Substitutions in a minibinder against an alcohol dehydrogenase-like C-terminal domain

The target is an alcohol dehydrogenase-like C-terminal domain-containing protein from Aspergillaceae, and the sequence used may be a single domain of it.

Target sequence: MGHCLKPRNVATDAVKTSYHAATRRAKVKPGQVAFLFDLGGLGFNALQIVLYRGARVIASDVRAELLDQGAQFGVPREDIVPAGKSVCDFVRERRLQGRIDTTLDFVGMHQTFQDAQHIIRRGGKLLCVGTLDEQNRVDMKIGIQKRLKIVF

Starting minibinder, 64 residues: RGYSVSVTPEPGGLLVIRPSFEYYEDEDLYPEIEFLDEKDLEDPKAFAKKVKKQMEESVEKQLQ

Computed backbone of the complex, before any changes:
Amino acid sequence: MGHCLKPRNVATDAVKTSYHAATRRAKVKPGQVAFLFDLGGLGFNALQIVLYRGARVIASDVRAELLDQGAQFGVPREDIVPAGKSVCDFVRERRLQGRIDTTLDFVGMHQTFQDAQHIIRRGGKLLCVGTLDEQNRVDMKIGIQKRLKIVF
Amino acid sequence: RGYSVSVTPEPGGLLVIRPSFEYYEDEDLYPEIEFLDEKDLEDPKAFAKKVKKQMEESVEKQLQ
């Protein structure tokens, strides 16, 4: 009987999910750049894990107080997308094109998934952790041209 | 073991991916895809099937 489903413990799942996203799935290495969408519980835990592993965090959230928290825990202000600022514009204006190795999307909205495809470097990895929208629209041309890796 | 995925082409060169799977208490399943072949742009339906197969194979590897 190896297929019986059990409800997950929410607090345990949140910590385990953040740890696995940053380590097993993203395999973020020292010196790499990770872009995090959403600094809620999962994202904030992932932020700390990524920083601990010696990688750079760039962060986006619509909630200014969570961005302030990210700064307090070690993300330089220049690596925080101002609330209301377009992610793609931020990446372009800061000349980060081609420098983002991994995106960790803890929201799972159409817009966050589209932004991730545009900002990621060739050969980069998109992690789709959040599932707010149930459908993920991949631009086939972008996927092929960048040789994207997408981990759900 | 519950895993399902739907991959459907849409107009405008898009693939709609709907990964859906059941969790088992001690299993972590992370379907993966990697886009490699420019010829796939010529036949979106065949491309969608290729992506679906790749995701299913990724899950099967993780269960071994």

The site centers on two target strands, N136 to D139 and K149 to F152, which pair through backbone hydrogen bonds with the binder's second and third strands, respectively. Between them in sequence is a short target helix carrying M140, G143 and I144, and to one side lie target H20, R24 and R25. All structures and outcomes here are computed, and none has been tested by experiment. Each candidate is compared with the template, the best design up to that point. Substitutions are always in the binder, and residues of the target are identified as such.

1. V16S alters a second-strand valine that rests against target Q135 and R137. The substitution is predicted to be neutral, and the template is kept. Serine gives up the side-chain packing and forms a hydrogen bond with target Q135. Beside such polar neighbors, the two kinds of contact may be of similar value.

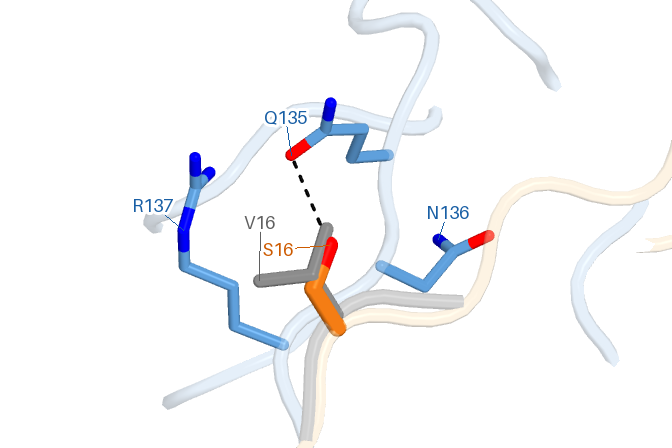
V16S with target Q135, N136 and R137, showing the old side chain in gray, the new one in orange and the target residues in blue. In every panel, a dashed line is a polar contact in that particular model; some don't hold up in repeat predictions, and the text doesn't count them.

2. Y3F removes the hydroxyl from a first-strand tyrosine that has no persistent contact with the target. The candidate ranks higher and becomes the template. Phenylalanine does not engage the target either, so the contacts leave the gain unexplained. A more hydrophobic ring might suit the binder's own fold.

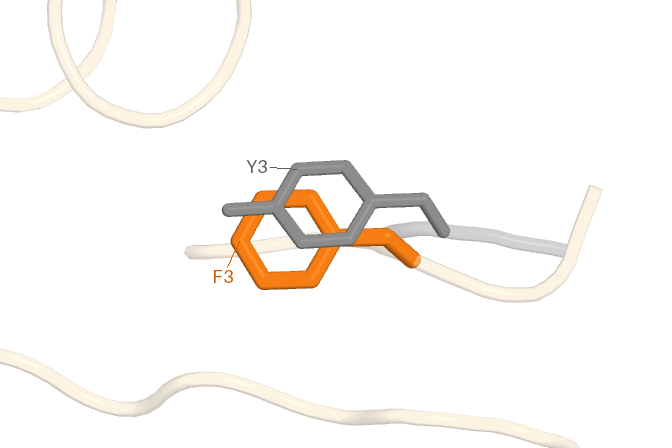
Y3F, with no target residue near enough to be drawn.

3. Y24F and E34W are made together. Y24 is a loop residue with no lasting target contact in this template, and E34, in the third strand, lies against target K149. The pair ranks worse and is dropped. F24 remains unengaged, W34 only grazes target L148 and K149, and binder E32 takes up packing and a salt bridge with that lysine. A bulky ring may be a poor replacement for a polar residue beside a charged one, but the two substitutions cannot be separated.

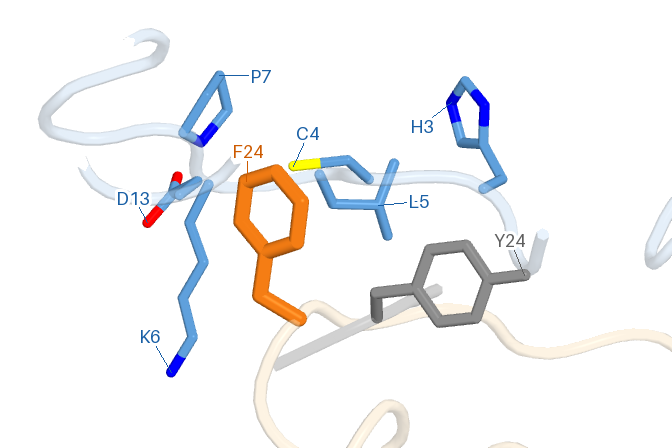
Y24F with target H3, C4, L5, K6, P7 and D13.

4. F21N replaces a second-strand phenylalanine that makes no consistent contact with the target. This is predicted to be deleterious and is not adopted. Asparagine merely brushes target L132. Since no regular contact is lost, the cost may be indirect, perhaps because the ring supports the binder's structure.

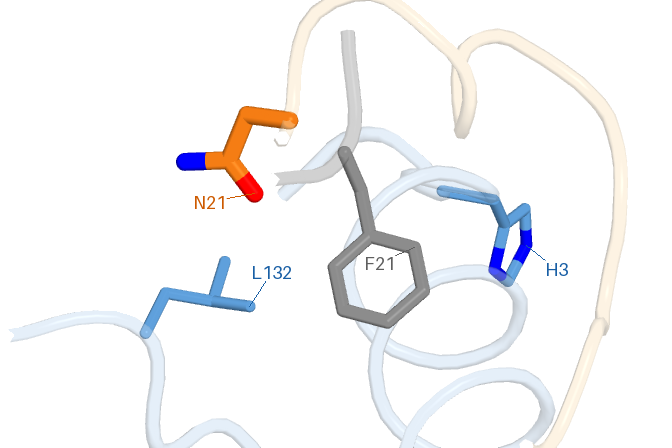
F21N with target H3 and L132.

5. F35L shrinks the loop residue that follows the third strand. Its ring sits among target V138, G143, I144, L148 and I150, and its backbone pairs with target L148. The substitution is predicted to destabilize the complex and is rejected. Leucine retains the backbone bond and the contacts with target G143 and I144, but loses side-chain contact with the rest. Binder L36 now meets target R147, which apparently does not compensate for an underfilled hydrophobic pocket.

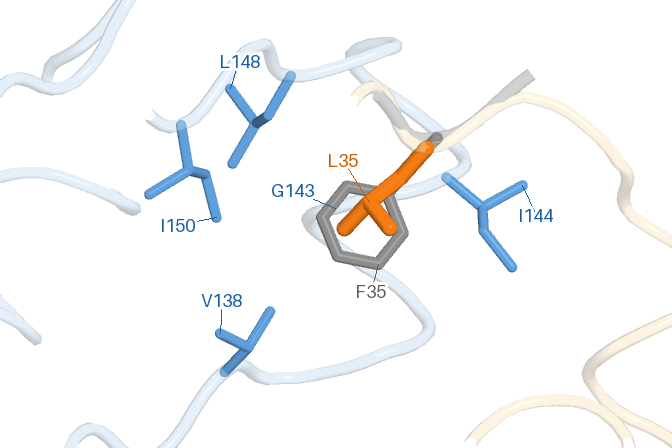
F35L with target V138, G143, I144, L148 and I150.

6. Y23Q and Y24R exchange adjacent loop tyrosines, neither of which holds a stable contact with the target. The ranking is essentially unchanged, so the template stands. Q23 stays free, while R24 of the binder donates a hydrogen bond to the backbone of target F152 and comes near the positive charge of target R25. Binder I17 also gains contact with target V138. The gains and the repulsion may cancel, or this loop may simply matter little.

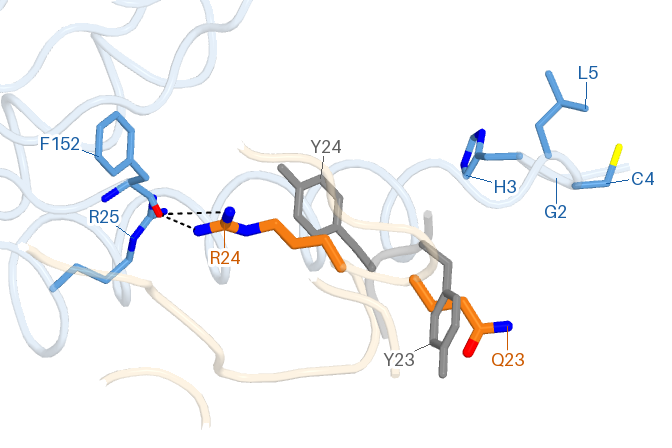
Y23Q and Y24R with target G2, H3, C4, L5, R25 and F152.

7. E22S changes a loop glutamate with no regular target partner, and F47L changes a second-helix residue that covers target M140 and I144. Together they are predicted to be neutral, and neither is retained. S22 forms no lasting contact, and L47 keeps only target M140. Nearby, binder L41 gains target K141 as binder F35 loses target I150. This edge of the hydrophobic patch seems able to rearrange around a smaller side chain, at least in this combination.

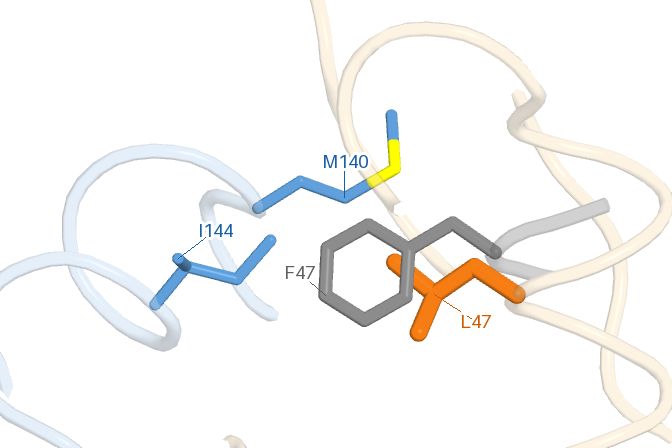
F47L with target M140 and I144.

8. L41F enlarges a first-helix leucine that leans on target M140 and I144. The candidate ranks lower and is set aside. Phenylalanine reaches the same residues, while binder F35 loses its packing against target L148 and binder I17 loses a hydrogen bond to target N136. The added bulk probably disturbs how the rest of the binder seats.

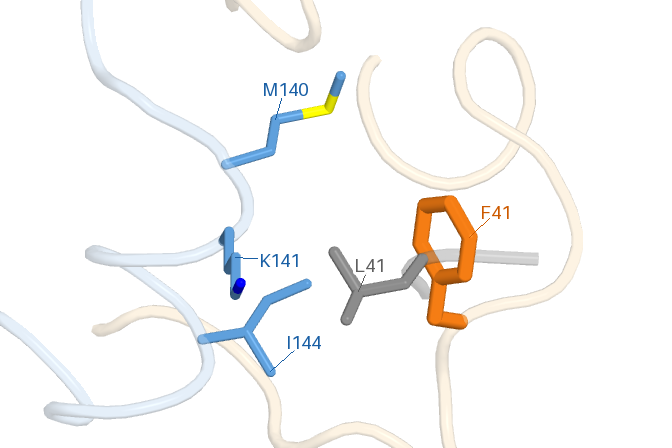
L41F with target M140, K141 and I144.

9. F21L is combined with E32M. F21 has no sustained target contact, and E32, in the third strand, lies alongside target V151. The combination is predicted to be deleterious, and the template is unchanged. L21 is likewise unengaged and M32 still touches target V151, so the contacts offer no explanation. Loss of the ring at 21 would agree with candidate 4, although removing an acid near target K149 could also contribute.

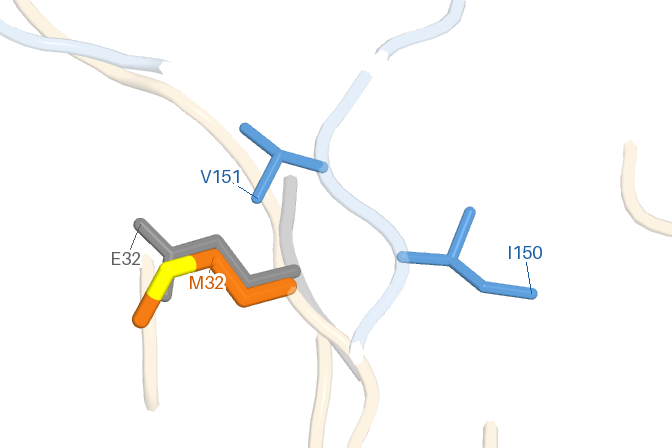
E32M with target I150 and V151.

10. L15I swaps isomers at a second-strand position whose backbone pairs with target V138 and whose side chain meets target M140. It ranks worse and is discarded. Isoleucine preserves both interactions, and binder L41 adds a contact with target K141. No lost contact accounts for the result, though branching next to the backbone may fit this space less well.

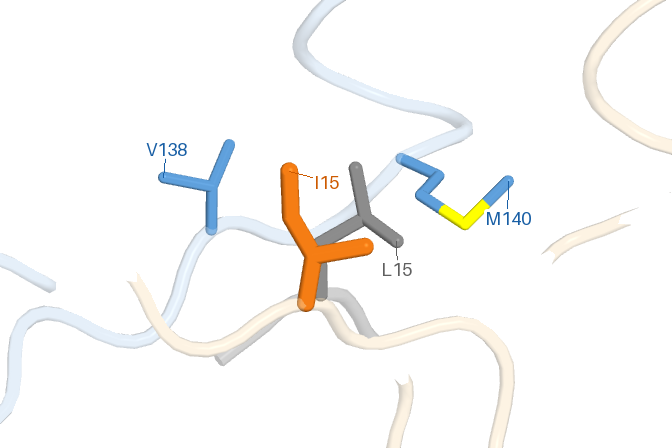
L15I with target V138 and M140.

11. E38S shortens a first-helix glutamate that lies over target I144. The change is predicted to destabilize the complex and is not kept. Serine hardly reaches the isoleucine. The methylene groups of glutamate probably provide useful nonpolar cover here, and serine is also less favorable in a helix.

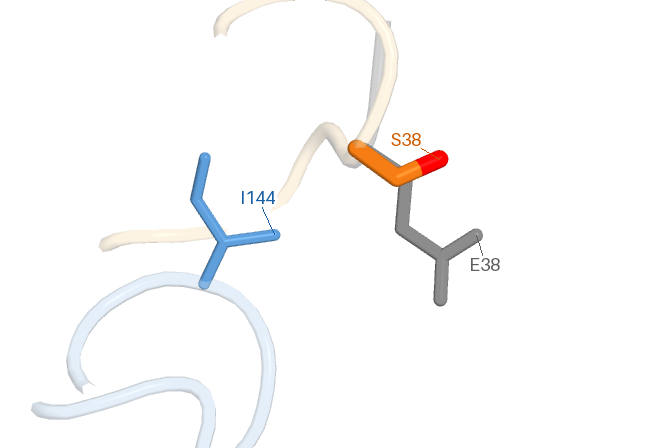
E38S with target I144.

12. F21S and I33Y are introduced together. F21 lacks a regular target contact, whereas I33, in the third strand, pairs with the backbone of target I150 and nestles against target I150 and F152. The candidate ranks far lower and is abandoned. S21 is unengaged, and Y33 keeps the backbone bond but neither side-chain contact. Binder I17 loses a hydrogen bond to target N136, while binder E32 gains packing and a salt bridge with target K149. Tyrosine may be too large for this space, but the loss of F21 probably shares the cost.

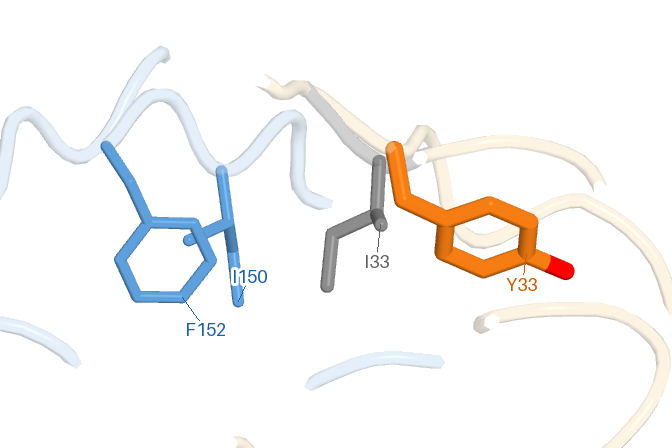
I33Y with target I150 and F152.

13. P31A and L36E fall at opposite ends of the third strand. P31 touches target F152 and pairs with its backbone, and L36, in the following loop, only skims target I144 and R147. The pair is predicted to be beneficial, and both pass into the new template. A31 keeps the backbone pairing without the side-chain contact, and E36 makes a backbone hydrogen bond to target R147. Binder F21 now settles against target F152, binder I17 against target V138, and binder D28 against target R24. Removing proline may relax the strand, and an acid suits the neighborhood of an arginine, but neither substitution is tested alone.

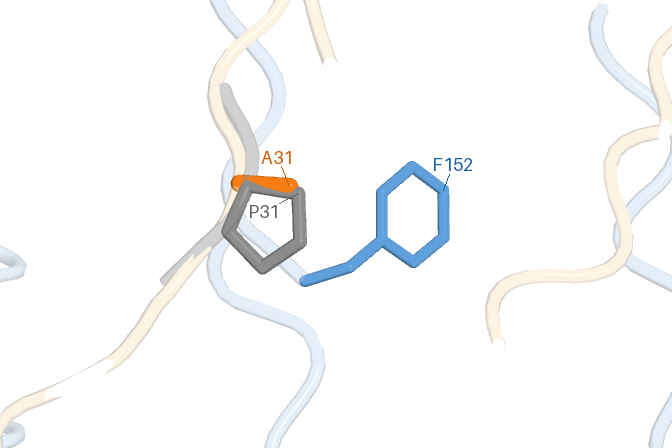
P31A with target F152.

14. F21M replaces the ring that now rests on target F152. The candidate ranks lower, so phenylalanine stays. Methionine makes no persistent target contact, and binder I17 loses its contact with target V138. A flexible chain seems unable to stand in for the rigid aromatic ring, even though it is hydrophobic.

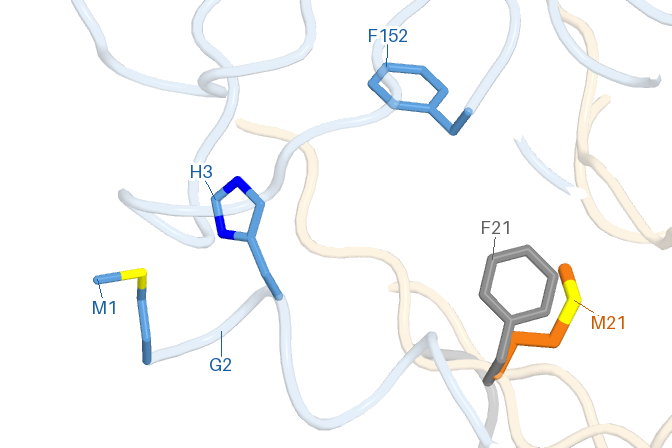
F21M with target M1, G2, H3 and F152.

15. L29T changes a third-strand leucine that has only glancing contact with target R25. The predicted effect is neutral, and the template is retained. Threonine is just as marginally involved with that arginine, which suggests that this side chain contributes little to the interface.

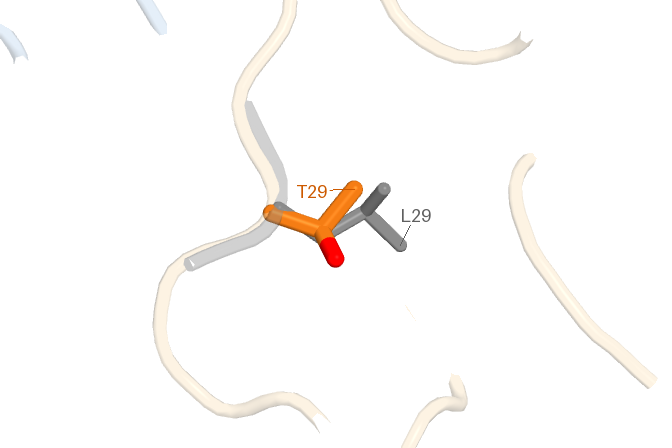
L29T, with no target residue within drawing range.

16. F21N and A31L alter two neighbors of target F152: F21 contacts its side chain and A31 pairs with its backbone. Together they are predicted to destabilize the complex strongly, and both are rejected. N21 loses the contact, while L31 keeps the pairing and adds side-chain packing against target F152. Leucine at 31 therefore does not rescue the loss of the ring. F21N alone is unfavorable on an earlier template, so whether A31L adds harm of its own is uncertain.

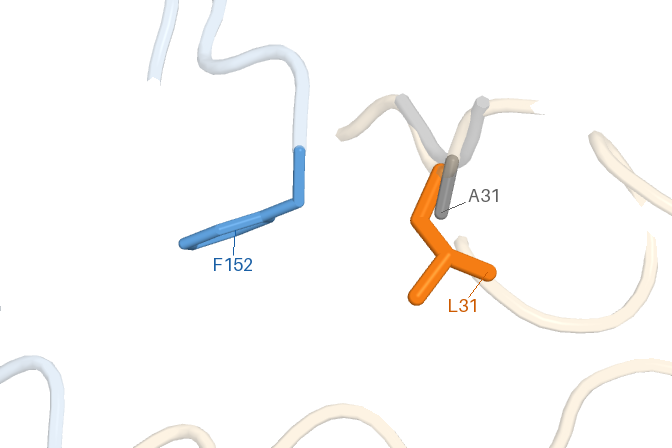
A31L with target F152.

17. L14A trims a second-strand leucine that lies against target D139. The candidate ranks about level with the template and does not replace it. Alanine makes only faint contact with target R137 to M140, binder V16 loses target R137, and binder I17 loses target V138. These contacts appear dispensable, and a leucine beside a charged aspartate may have offered little to begin with.

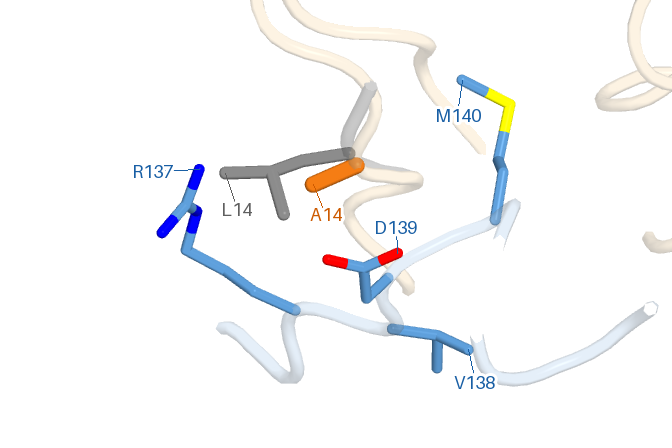
L14A with target R137, V138, D139 and M140.

18. F35V places a small, branched residue where phenylalanine contacts target V138, G143, I144, L148 and I150. It ranks far worse and is not carried forward. Valine keeps the backbone bond to target L148, but its side chain reaches only target G143 and I144, and binder I33 loses target F152. Taken with candidate 5, this suggests that the penalty grows as the side chain leaves more of the pocket empty.

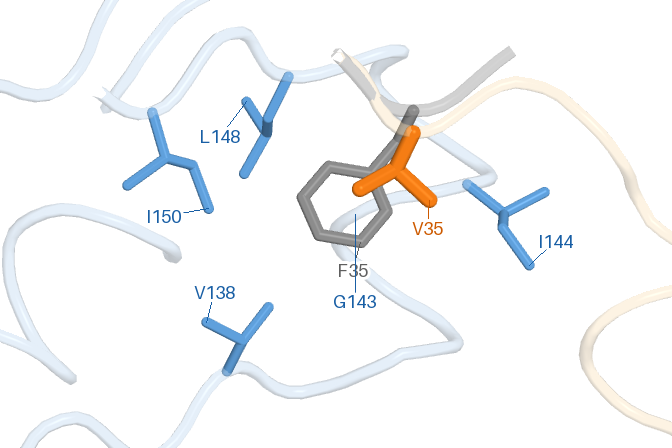
F35V with target V138, G143, I144, L148 and I150.

19. E34Q converts the third-strand glutamate lying against target K149 into its amide. The substitution is predicted to stabilize the complex and is adopted. Glutamine forms hydrogen bonds to the backbone of target R147 and L148, and binder E32 forms a salt bridge with target K149, although binder D28 loses its packing against target R24. Unlike a carboxylate, the amide can donate hydrogen bonds to backbone carbonyls, which probably underlies the gain.

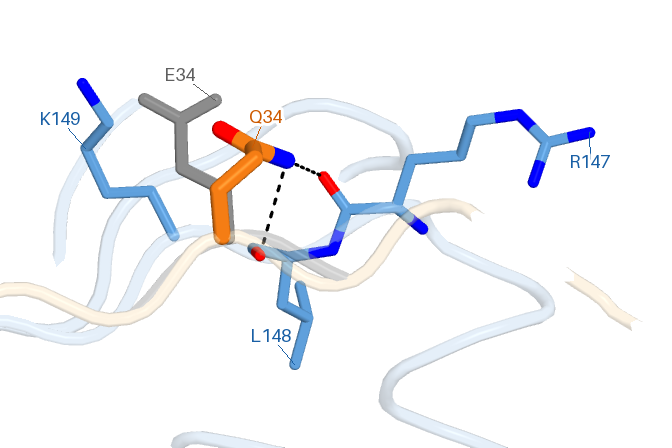
E34Q with target R147, L148 and K149.

The best design overall is candidate 19, which carries Y3F, P31A, E34Q and L36E. It ranks far higher than the starting design, and its interface is predicted with confidence.

Final sequence: RGFSVSVTPEPGGLLVIRPSFEYYEDEDLYAEIQFEDEKDLEDPKAFAKKVKKQMEESVEKQLQ

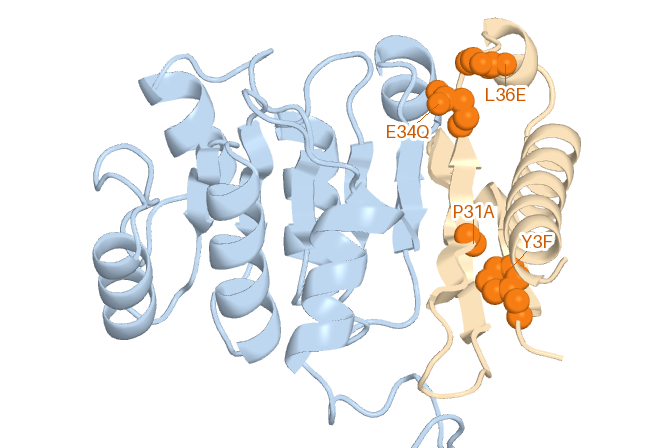
The final complex, with the target in pale blue, the binder in pale orange and the side chains that differ from the start as orange spheres.

The predictions favor a binder that pairs with both target strands, through the backbones of binder residues 13, 15 and 17 on one side and 31, 33 and 35 on the other, and fills the hydrophobic surface between them. Position 35 calls for a large aromatic ring reaching target V138, I144, L148 and I150. Phenylalanine is also preferred at 21, beside target F152, since every candidate that replaces it ranks lower. Around target M140 and I144, leucine is favored over isoleucine at 15 and over phenylalanine at 41, and the long glutamate over serine at 38. Isoleucine at 33 is supported less directly, by a paired substitution.

At the polar rim, the predictions favor an amide at 34 that can reach the target backbone. The best design also has acids at binder positions 10, 28 and 32, facing target R137, R24 with R25, and K149, respectively, although their individual value is not isolated. Alanine at 31 and glutamate at 36 are favored as a pair, and phenylalanine at 3 is favored without any direct contact. Positions 14, 16 and 29 tolerate the changes tried, as do the pairs 23 with 24 and 22 with 47. The changes to avoid are shrinking 35 or 38, removing the ring at 21, β-branching at 15, and adding bulk at 41 or, less certainly, at 33 and 34.